Engineer: A leucine on a loop near the target's N terminus lies among several binder side chains. The target is a flavodoxin-like domain-containing protein from Methanomassiliicoccales, possibly just one domain of it.

Target sequence: MKTLVTYLSLTGNTKKIAEAIYETISEEKEIKPLAEVKDLDDYNFVFIGFPVHQSGPPAKAKKFIESKAKGRKIALFVTHASPPGVPFLEPILVKCKVIADGSDLVGFFNCQGVLAQQVADMLLKMDDPKFQEFGKMRHTTVGHPNAEEVENARIFAKEIIKKI

Starting binder, a 72-residue minibinder: QLSFESIKKIVPFLEKYGPGDSEEMIKILEARGYTGEEVDKILAIAFLYEMSDDDDDEESLRKAFDKILSIQ

Folding the sequences together gives this model.
């Protein structure tokens, strides 16, 4: 049994969750960015993480899952800027699950991640309502992923490992 | 000043070795000699790149770079 934790993350939110999941796994394991994964032949199970916005999963994550994870047992973990109870979140999470329709999706985790002030300031200047909406959400994102959310990611990883 | 060739080098570095904390990431970029304005742009480029609707790495990075550099 060898487990991979792989992620798409430059701003750090998703990587923070990936590291928490990785640290929880007691069996043989690896962690690396999506871009470094050539194939999944050496792994029995894969945790795949990426950030999301209103359009759903990033194209690189979608391509990876549809082409490399087909027929595989996987779990997804996603970070987003949405506070709990925002009505727009659920459709976005559904889009994330749909890209895994060709896989055996064993679990799905999500939490909020911080948007850096510098990034929010730039997004508010952009001539695109989608990015301006992200910038306006900044204040709700401060402190996320928090300690409770990170602990919930560890619990998620433990539960997934018990199922596989 | 901030060139696309620089971005092609720093973005993979940040993905592999960057911290999960934006304040620490700012310090790393400043230590590498980027100005405050350059750091802001790099962080915004990274944000756009990781959420791109283009699955080509270089093209998605180019789009993010061009979009951020066009902001006044």
């Amino acid at each position: 049994m060898k487990t991979l934790v792989t992620y798409l993350s430059l701003t750090g939110n998703t990587k923070k969750i990936a590291e928490a999941i990785y640290e929880t796994i007691s069996e043989e394991k690896e962690i690396k960015p999506l871009a470094e994964v050539k194939d999944l032949d050496d792994y029995n199970f894969v945790f795949i993480g990426f950030p999301v916005h209103q359009s759903g999963p990033p194209a690189k994550a979608k391509k990876f899952i549809e082409s490399k994870a087909k027929g595989r047992k996987i779990a997804l973990f996603v970070t987003h800027a949405s506070p709990p109870g925002v009505p727009f979140l659920e459709p976005i999470l559904v889009k994330c699950k749909v890209i895994a329709d060709g896989s055996d999706l064993v679990g799905f985790f999500n939490c909020q991640g911080v948007l850096a002030q510098q990034v929010a300031d730039m997004l508010l200047k952009m001539d695109d309502p989608k990015f301006q909406e992200f910038g306006k959400m900044r204040h709700t994102t401060v402190g996320h992923p928090n300690a409770e959310e990170v602990e919930n990611a560890r619990i998620f990883a433990k539960e997934i490992i018990k199922k596989i | 000043q901030l060139s696309f060739e620089s971005i092609k080098k720093i973005v993979p570095f940040l993905e592999k070795y960057g911290p999960g904390d934006s304040e620490e990431m700012i310090k790393i970029l400043e230590a590498r000699g980027y100005t405050g304005e350059e750091v802001d742009k790099i962080l915004a480029i990274a944000f756009l790149y990781e959420m791109s609707d283009d699955d080509d790495d270089e093209e998605s990075l180019r789009k993010a770079f061009d979009k951020i550099l066009s902001i006044q």

Analyst: Every structure and binding effect here is a prediction, as none of these binders has been made or tested. Changed residues are always the binder's, and the residues they touch are the target's.

Engineer: Take histidine in place of Phe47 and aspartate in place of Glu50, both in helix 3. Phe47 packs against Leu115, Val119, Leu123 and Phe134. Glu50 touches Pro51 and hydrogen-bonds to the Leu10 and Thr11 backbone and to Thr11's side chain.

Analyst: Predicted binding is greatly reduced. His47 keeps only Val119 and Phe134, while Asp50 rests on Leu8 and Leu10 without hydrogen bonds. A greasy contact and a polar anchor weaken together, so either could be responsible.

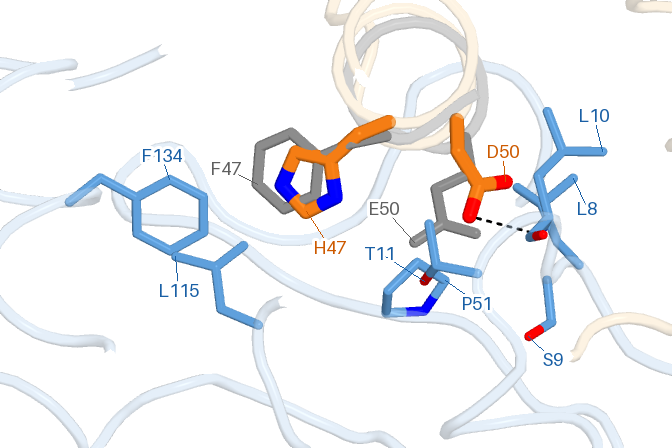
Histidine in place of Phe47 and aspartate in place of Glu50, old side chains gray and new ones orange, with target residues including Leu10, Thr11 and Phe134 blue. Only one of the repeated predictions is pictured each time, with dashes for its possible hydrogen bonds; some don't hold up in repeat predictions, and the text doesn't count them.

Engineer: What about histidine in place of Asp40, which lies against Gln118, and serine in place of Asp53, which grazes Ala59?

Analyst: That underperforms in silico. Both contacts persist, but the binder's Asp55 leaves Ala59 and Lys63, perhaps because its loop shifts.

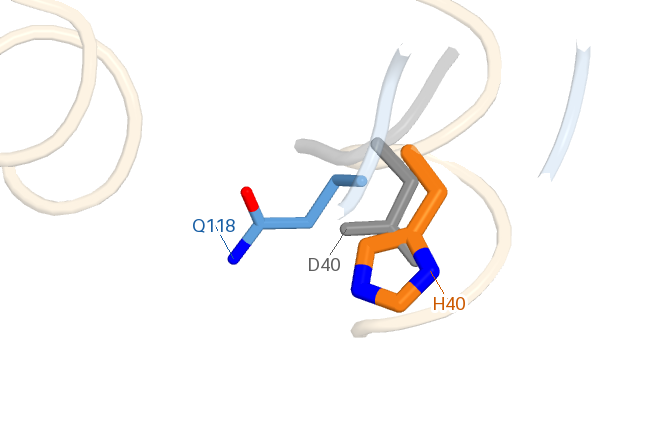
Histidine in place of Asp40, beside target Gln118.

Engineer: And threonine in place of Phe47 on the hydrophobic patch, with asparagine in place of the loop-bonding Glu50?

Analyst: It underperforms the starting design by a wide margin in silico. Thr47 reaches only Val119, and Asn50 makes no hydrogen bonds. Both seem too short for these jobs.

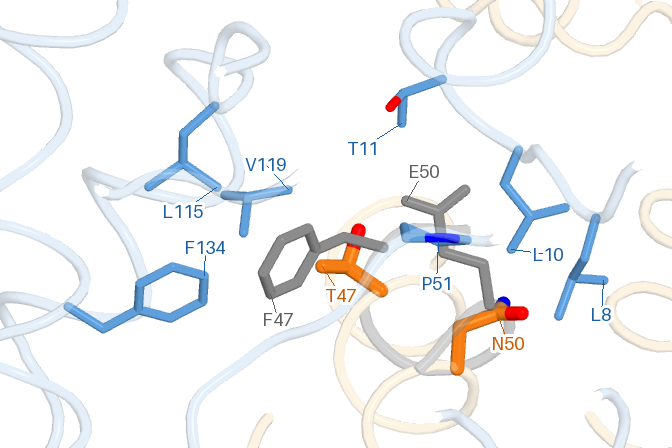
Threonine in place of Phe47 and asparagine in place of Glu50, with target Leu10, Thr11 and Val119.

Engineer: Suppose we have glycine in place of Ala44, which packs on Met122, and histidine in place of Glu50 at the Thr11 loop.

Analyst: Predicted binding is reduced. Gly44 hardly meets Met122, and His50 lies against Leu8, Ser9 and Leu10 without hydrogen bonding. A carboxylate probably suits the loop's backbone amides better, and glycine may loosen the helix.

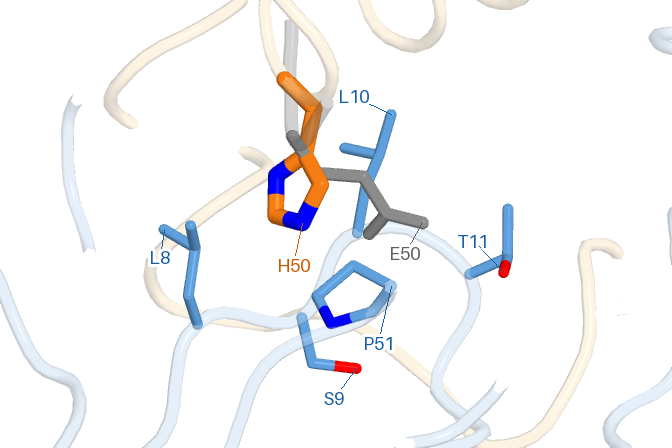
Histidine in place of Glu50, near target Leu8 through Thr11.

Engineer: How about lysine in place of Leu43, which contacts Gln118, and aspartate in place of Glu50 on that same loop?

Analyst: This variant underperforms in silico. Asp50 keeps the hydrogen bonds this time, but Lys43 only skims Ala116, Gln118 and Val119, and the binder's Met25 leaves Thr11. Lost packing may be the cost.

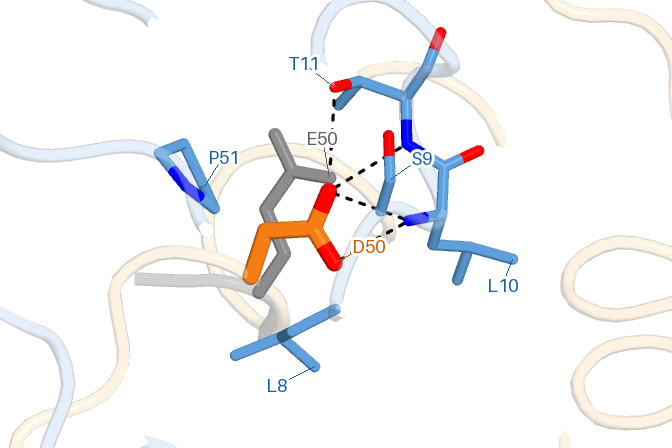
Aspartate in place of Glu50, with target Ser9, Leu10, Thr11 and Pro51.

Engineer: In helix 1, Lys16 salt-bridges to Glu36 and bonds through backbone to Lys15. In helix 3, Leu48 touches Met126 and Phe131. What of glutamine in place of Lys16 and isoleucine in place of Leu48?

Analyst: Predicted binding is essentially unchanged, so the starting design stays. Ile48 keeps both partners, while Gln16 only brushes Pro33 and Glu36. That salt bridge appears dispensable.

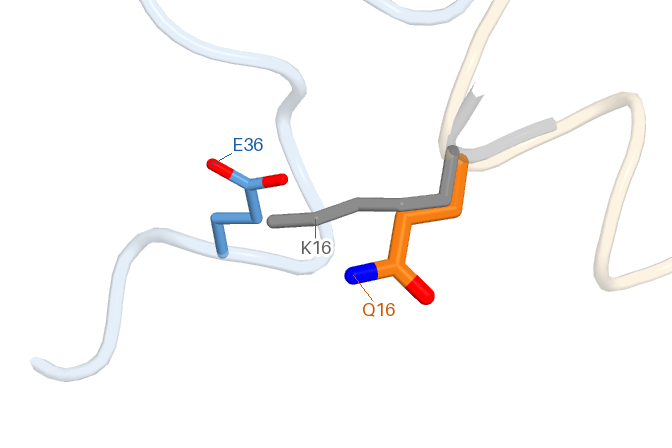
Glutamine in place of Lys16 near target Glu36, with the old binder laid onto the new pose.

Engineer: Consider serine in place of Gly20, a loop residue grazing Gly12 and the target's Lys16, with methionine in place of Leu43 against Gln118.

Analyst: It outperforms the start in silico and becomes the working design. Met43 stays on Gln118, Ser20 lightly touches Thr11, Gly12 and Lys15, and the binder's Glu15 gains a salt bridge to Lys60. A subtle repositioning may help, but neither change can be credited alone.

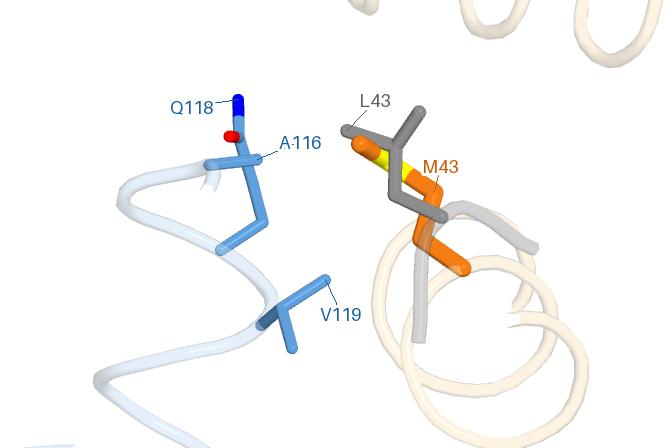
Methionine in place of Leu43, with target Ala116, Gln118 and Val119.

Engineer: From there, what about methionine in place of Leu14 and lysine in place of Ala46? Both old residues just brush Leu10.

Analyst: Predicted binding is sharply reduced. Met14 has no stable contact, Lys46 packs on Leu10, and the binder's Met43 loses Gln118. A long, charged side chain may be awkward beside that leucine.

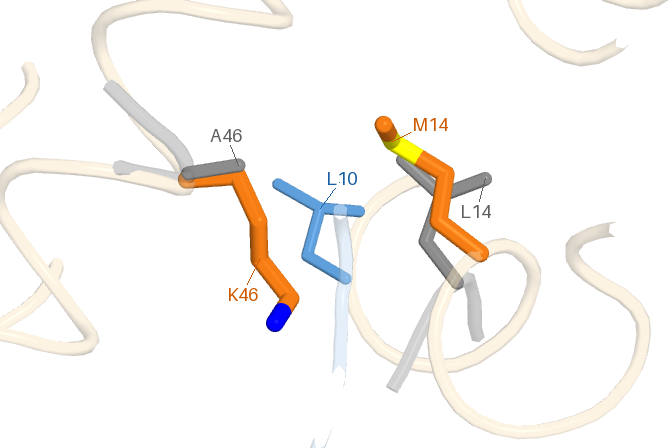
Methionine in place of Leu14 and lysine in place of Ala46, around target Leu10.

Engineer: Take leucine in place of Asp40, beside Gln118, and lysine in place of Glu50, which now touches Leu10 and Pro51 and bonds to Leu10's backbone.

Analyst: This badly underperforms in silico, and no reliable pose emerges, so contacts cannot explain it. Plausibly, a positive amine is a poor partner for backbone amides that also donate hydrogen bonds.

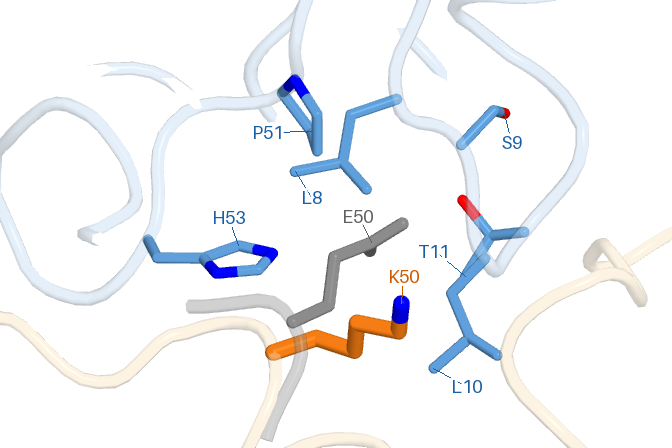
Lysine in place of Glu50, with target Leu10, Thr11 and Pro51.

Engineer: And asparagine in place of Ser20, which skims Thr11, Gly12 and Lys15, plus tyrosine in place of Ile71, which sits on Met122, Lys125 and Met126?

Analyst: Predicted binding is reduced. Asn20 gains a hydrogen bond to Lys15, but Tyr71 trades Met122 and Lys125 for Asp127. The ring may fit that surface less snugly.

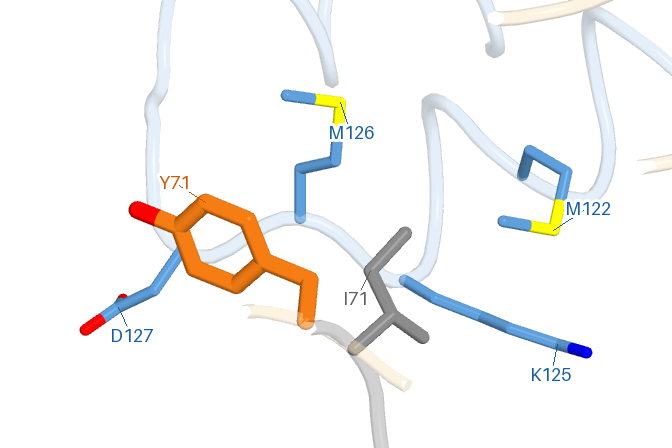
Tyrosine in place of Ile71, with target Met122, Lys125, Met126 and Asp127.

Engineer: Glu15 touches Leu10 and pairs with Lys60, while Asp21 grazes Thr11 and Gly12. What happens with arginine in place of Glu15 and leucine in place of Asp21?

Analyst: The variant underperforms in silico. Arg15 turns toward Pro33 and Ala35, and Leu21 finds no lasting partner. Lys60 also loses its bonds to the binder's Tyr49 and Asp57, suggesting that charge reversal disrupts this network.

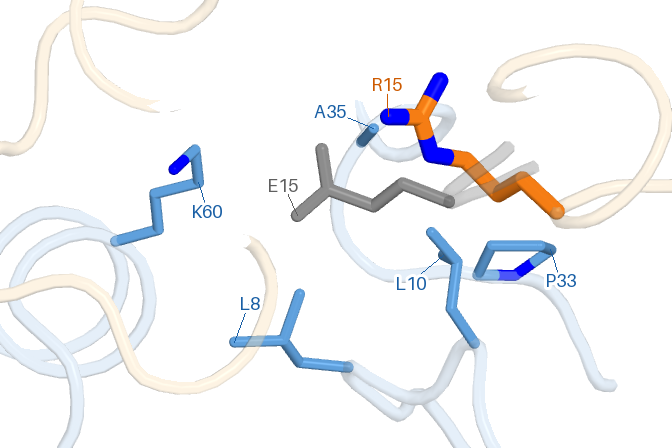
Arginine in place of Glu15, with target Pro33, Ala35 and Lys60.

Engineer: What about asparagine in place of Glu15, Lys60's partner, and glutamine in place of Phe47 on the hydrophobic patch?

Analyst: Predicted binding is reduced. Asn15 keeps Leu10 without the salt bridge. Gln47 hydrogen-bonds to the Val114 and Ala116 backbone but leaves Val119, Leu123 and Phe134. The new bonds apparently cannot repay those losses.

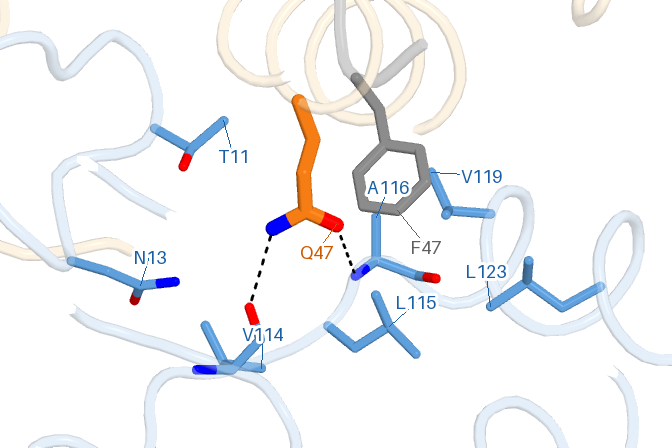
Glutamine in place of Phe47, with target Val114, Leu115, Ala116 and Val119.

Engineer: Consider tryptophan in place of Ala44, against Met122, and glutamine in place of Met51, which touches His53 and Phe134 and has a backbone hydrogen bond with His53.

Analyst: It underperforms heavily in silico. Trp44 adds Val119, while Gln51 keeps only its packing on His53. The binder's Leu48, Lys67 and Ile71 also shed contacts, so the bulky indole may wedge the surfaces apart.

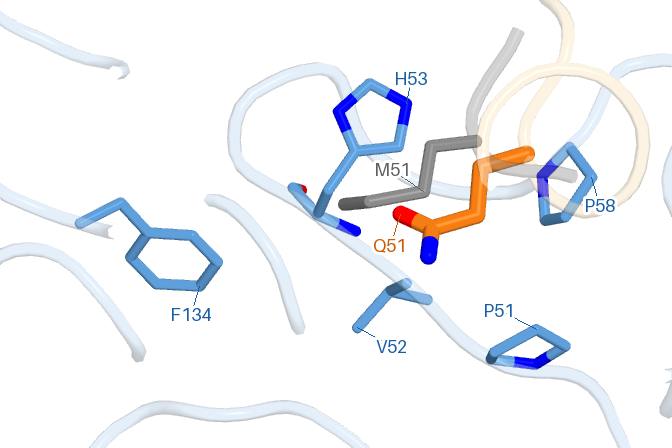
Glutamine in place of Met51, with target His53 and Phe134.

Engineer: How about tryptophan in place of Asp21, lightly touching Thr11 and Gly12, and tyrosine in place of Glu50, bonded to Leu10's backbone?

Analyst: Here predicted binding is greatly reduced. Trp21 spreads over Leu10, Thr11, Ala116 and Val119, and Tyr50 meets Leu8, Leu10 and Lys60, but the hydrogen bond disappears. Aromatic bulk seems a poor substitute for it.

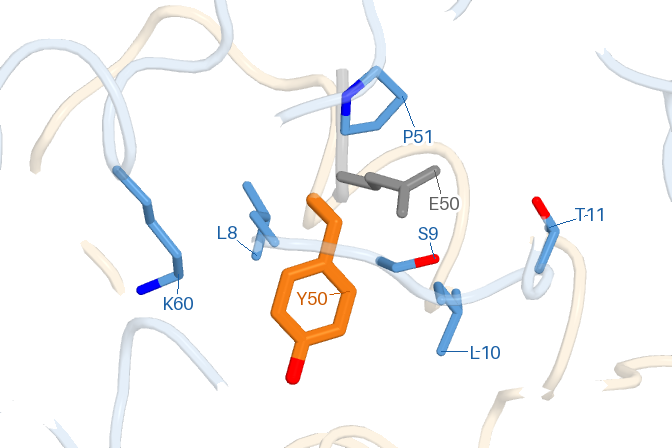
Tyrosine in place of Glu50, with target Leu8, Leu10 and Lys60.

Engineer: And arginine in place of both Lys16, which rests on Glu36, and Lys41, which grazes Met122?

Analyst: Predicted binding stays about level, and the working design stands. Arg16 brushes Pro33 and Glu36, and Arg41 brushes Met122. Such peripheral, charge-preserving changes probably matter little.

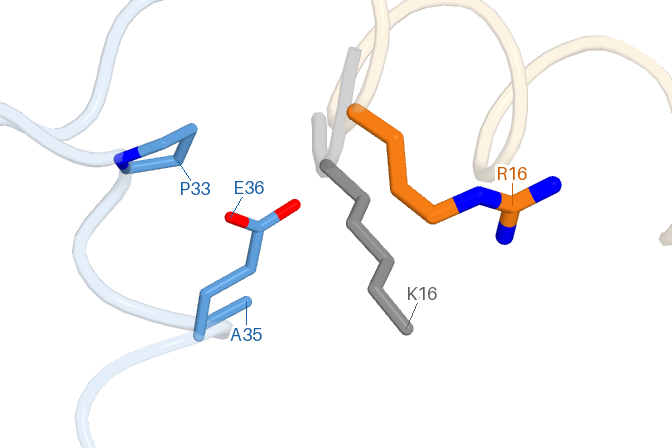
Arginine in place of Lys16, with target Pro33 and Glu36.

Engineer: Suppose it is arginine in place of Glu15, opposite Lys60, with leucine in place of Phe47 on the hydrophobic patch.

Analyst: That underperforms in silico. Leu47 holds Val119, Leu123 and Phe134 but misses Leu115. Arg15 packs on Leu8 and Leu10 with its charge near Lys60, so repulsion may add to the smaller footprint.

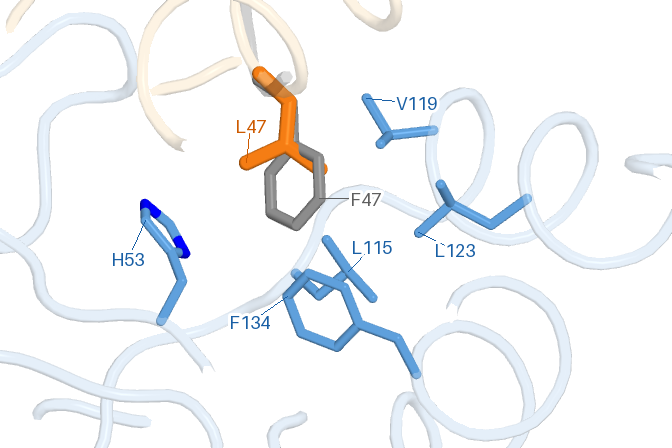
Leucine in place of Phe47, with target Leu115, Val119, Leu123 and Phe134.

Engineer: What about arginine in place of Lys16, on Glu36, and arginine in place of Met51, on His53 and Phe134?

Analyst: Predicted binding is improved, making this the working design. Arg16 stays on Glu36. Arg51 packs on Pro51 and His53 and keeps the backbone bond, while the binder's Pro19 and Ala46 settle onto Leu10. Since Arg16 appeared in a neutral variant, Arg51 is the likelier contributor, perhaps through its long nonpolar stem.

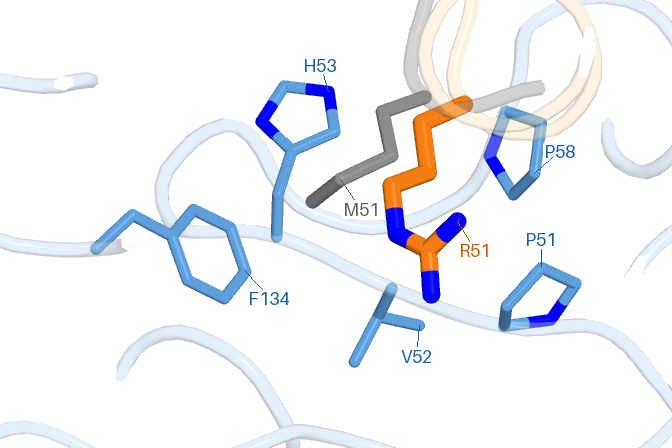
Arginine in place of Met51, with target Pro51, Val52 and His53.

Engineer: Take lysine in place of Phe47, still on its hydrophobic patch, and methionine in place of Asp54, which skims Ala59 and Lys60.

Analyst: In silico, it severely underperforms. The binder adopts a different pose, with Lys47 making no steady contact and Met54 grazing Ala35 and Lys60. The patch probably resists burying a charge.

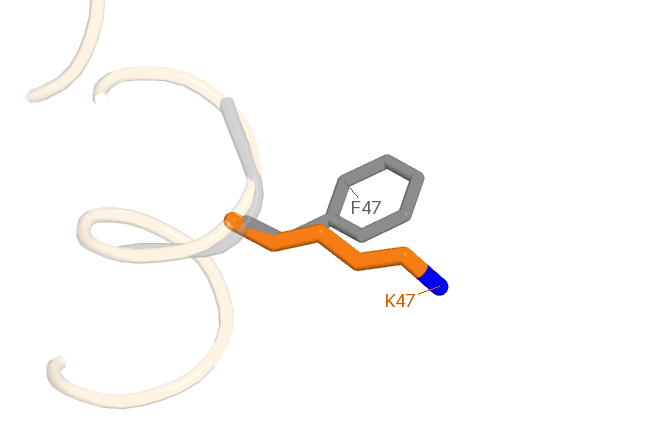
Lysine in place of Phe47, with the old binder laid onto the new pose and no target residue near enough to draw.

Engineer: Glu15 now touches Leu8, Leu10 and Ala35 and pairs with Lys60. Met25, in helix 2, covers Leu10 and Thr11. What of leucine in place of Glu15 and phenylalanine in place of Met25?

Analyst: Predicted binding is much reduced. Phe25 keeps both contacts and Leu15 touches Leu10 and Pro33, but Lys60 loses its bonds to the binder's positions 15, 49 and 57. Disrupting that network again looks costly.

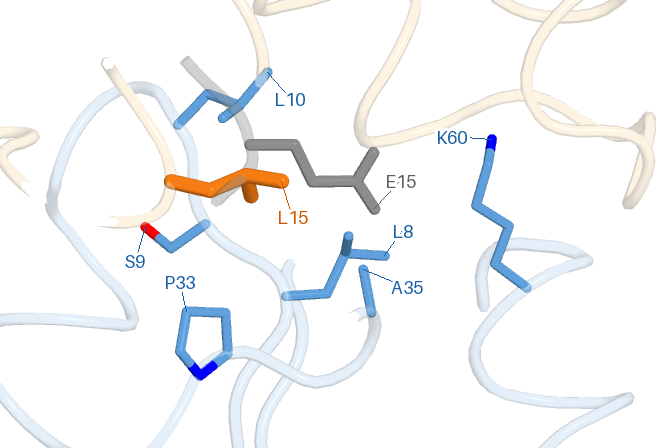
Leucine in place of Glu15, with target Leu10, Pro33 and Lys60.

Engineer: Which design comes out best?

Analyst: The working design, carrying Arg16, Ser20, Met43 and Arg51. It far outperforms the start in silico, with a confidently predicted interface.

Final sequence: QLSFESIKKIVPFLERYGPSDSEEMIKILEARGYTGEEVDKIMAIAFLYERSDDDDDEESLRKAFDKILSIQ

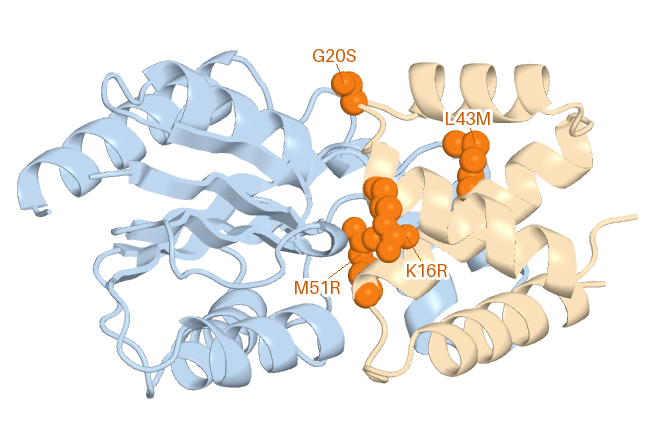
The whole final complex, target pale blue and binder pale orange, with side chains that differ from the start as orange spheres.

Engineer: So what does this target want?

Analyst: The changes come in pairs, so individual roles are inferred. The predictions favor phenylalanine at binder position 47, covering the target's Leu115, Val119, Leu123 and Phe134, and glutamate at 50, hydrogen-bonding to the Leu10 and Thr11 loop. They favor glutamate at 15, joining the binder's Tyr49 and Asp57 around Lys60, and arginine at 51, along Pro51 and His53. Alanine suits 44 and 46, methionine 43, serine 20 and isoleucine 71, while 16 is tolerant. They disfavor smaller or polar side chains at 47, losing the acid at 15 or 50, and adding bulk where the alanines sit.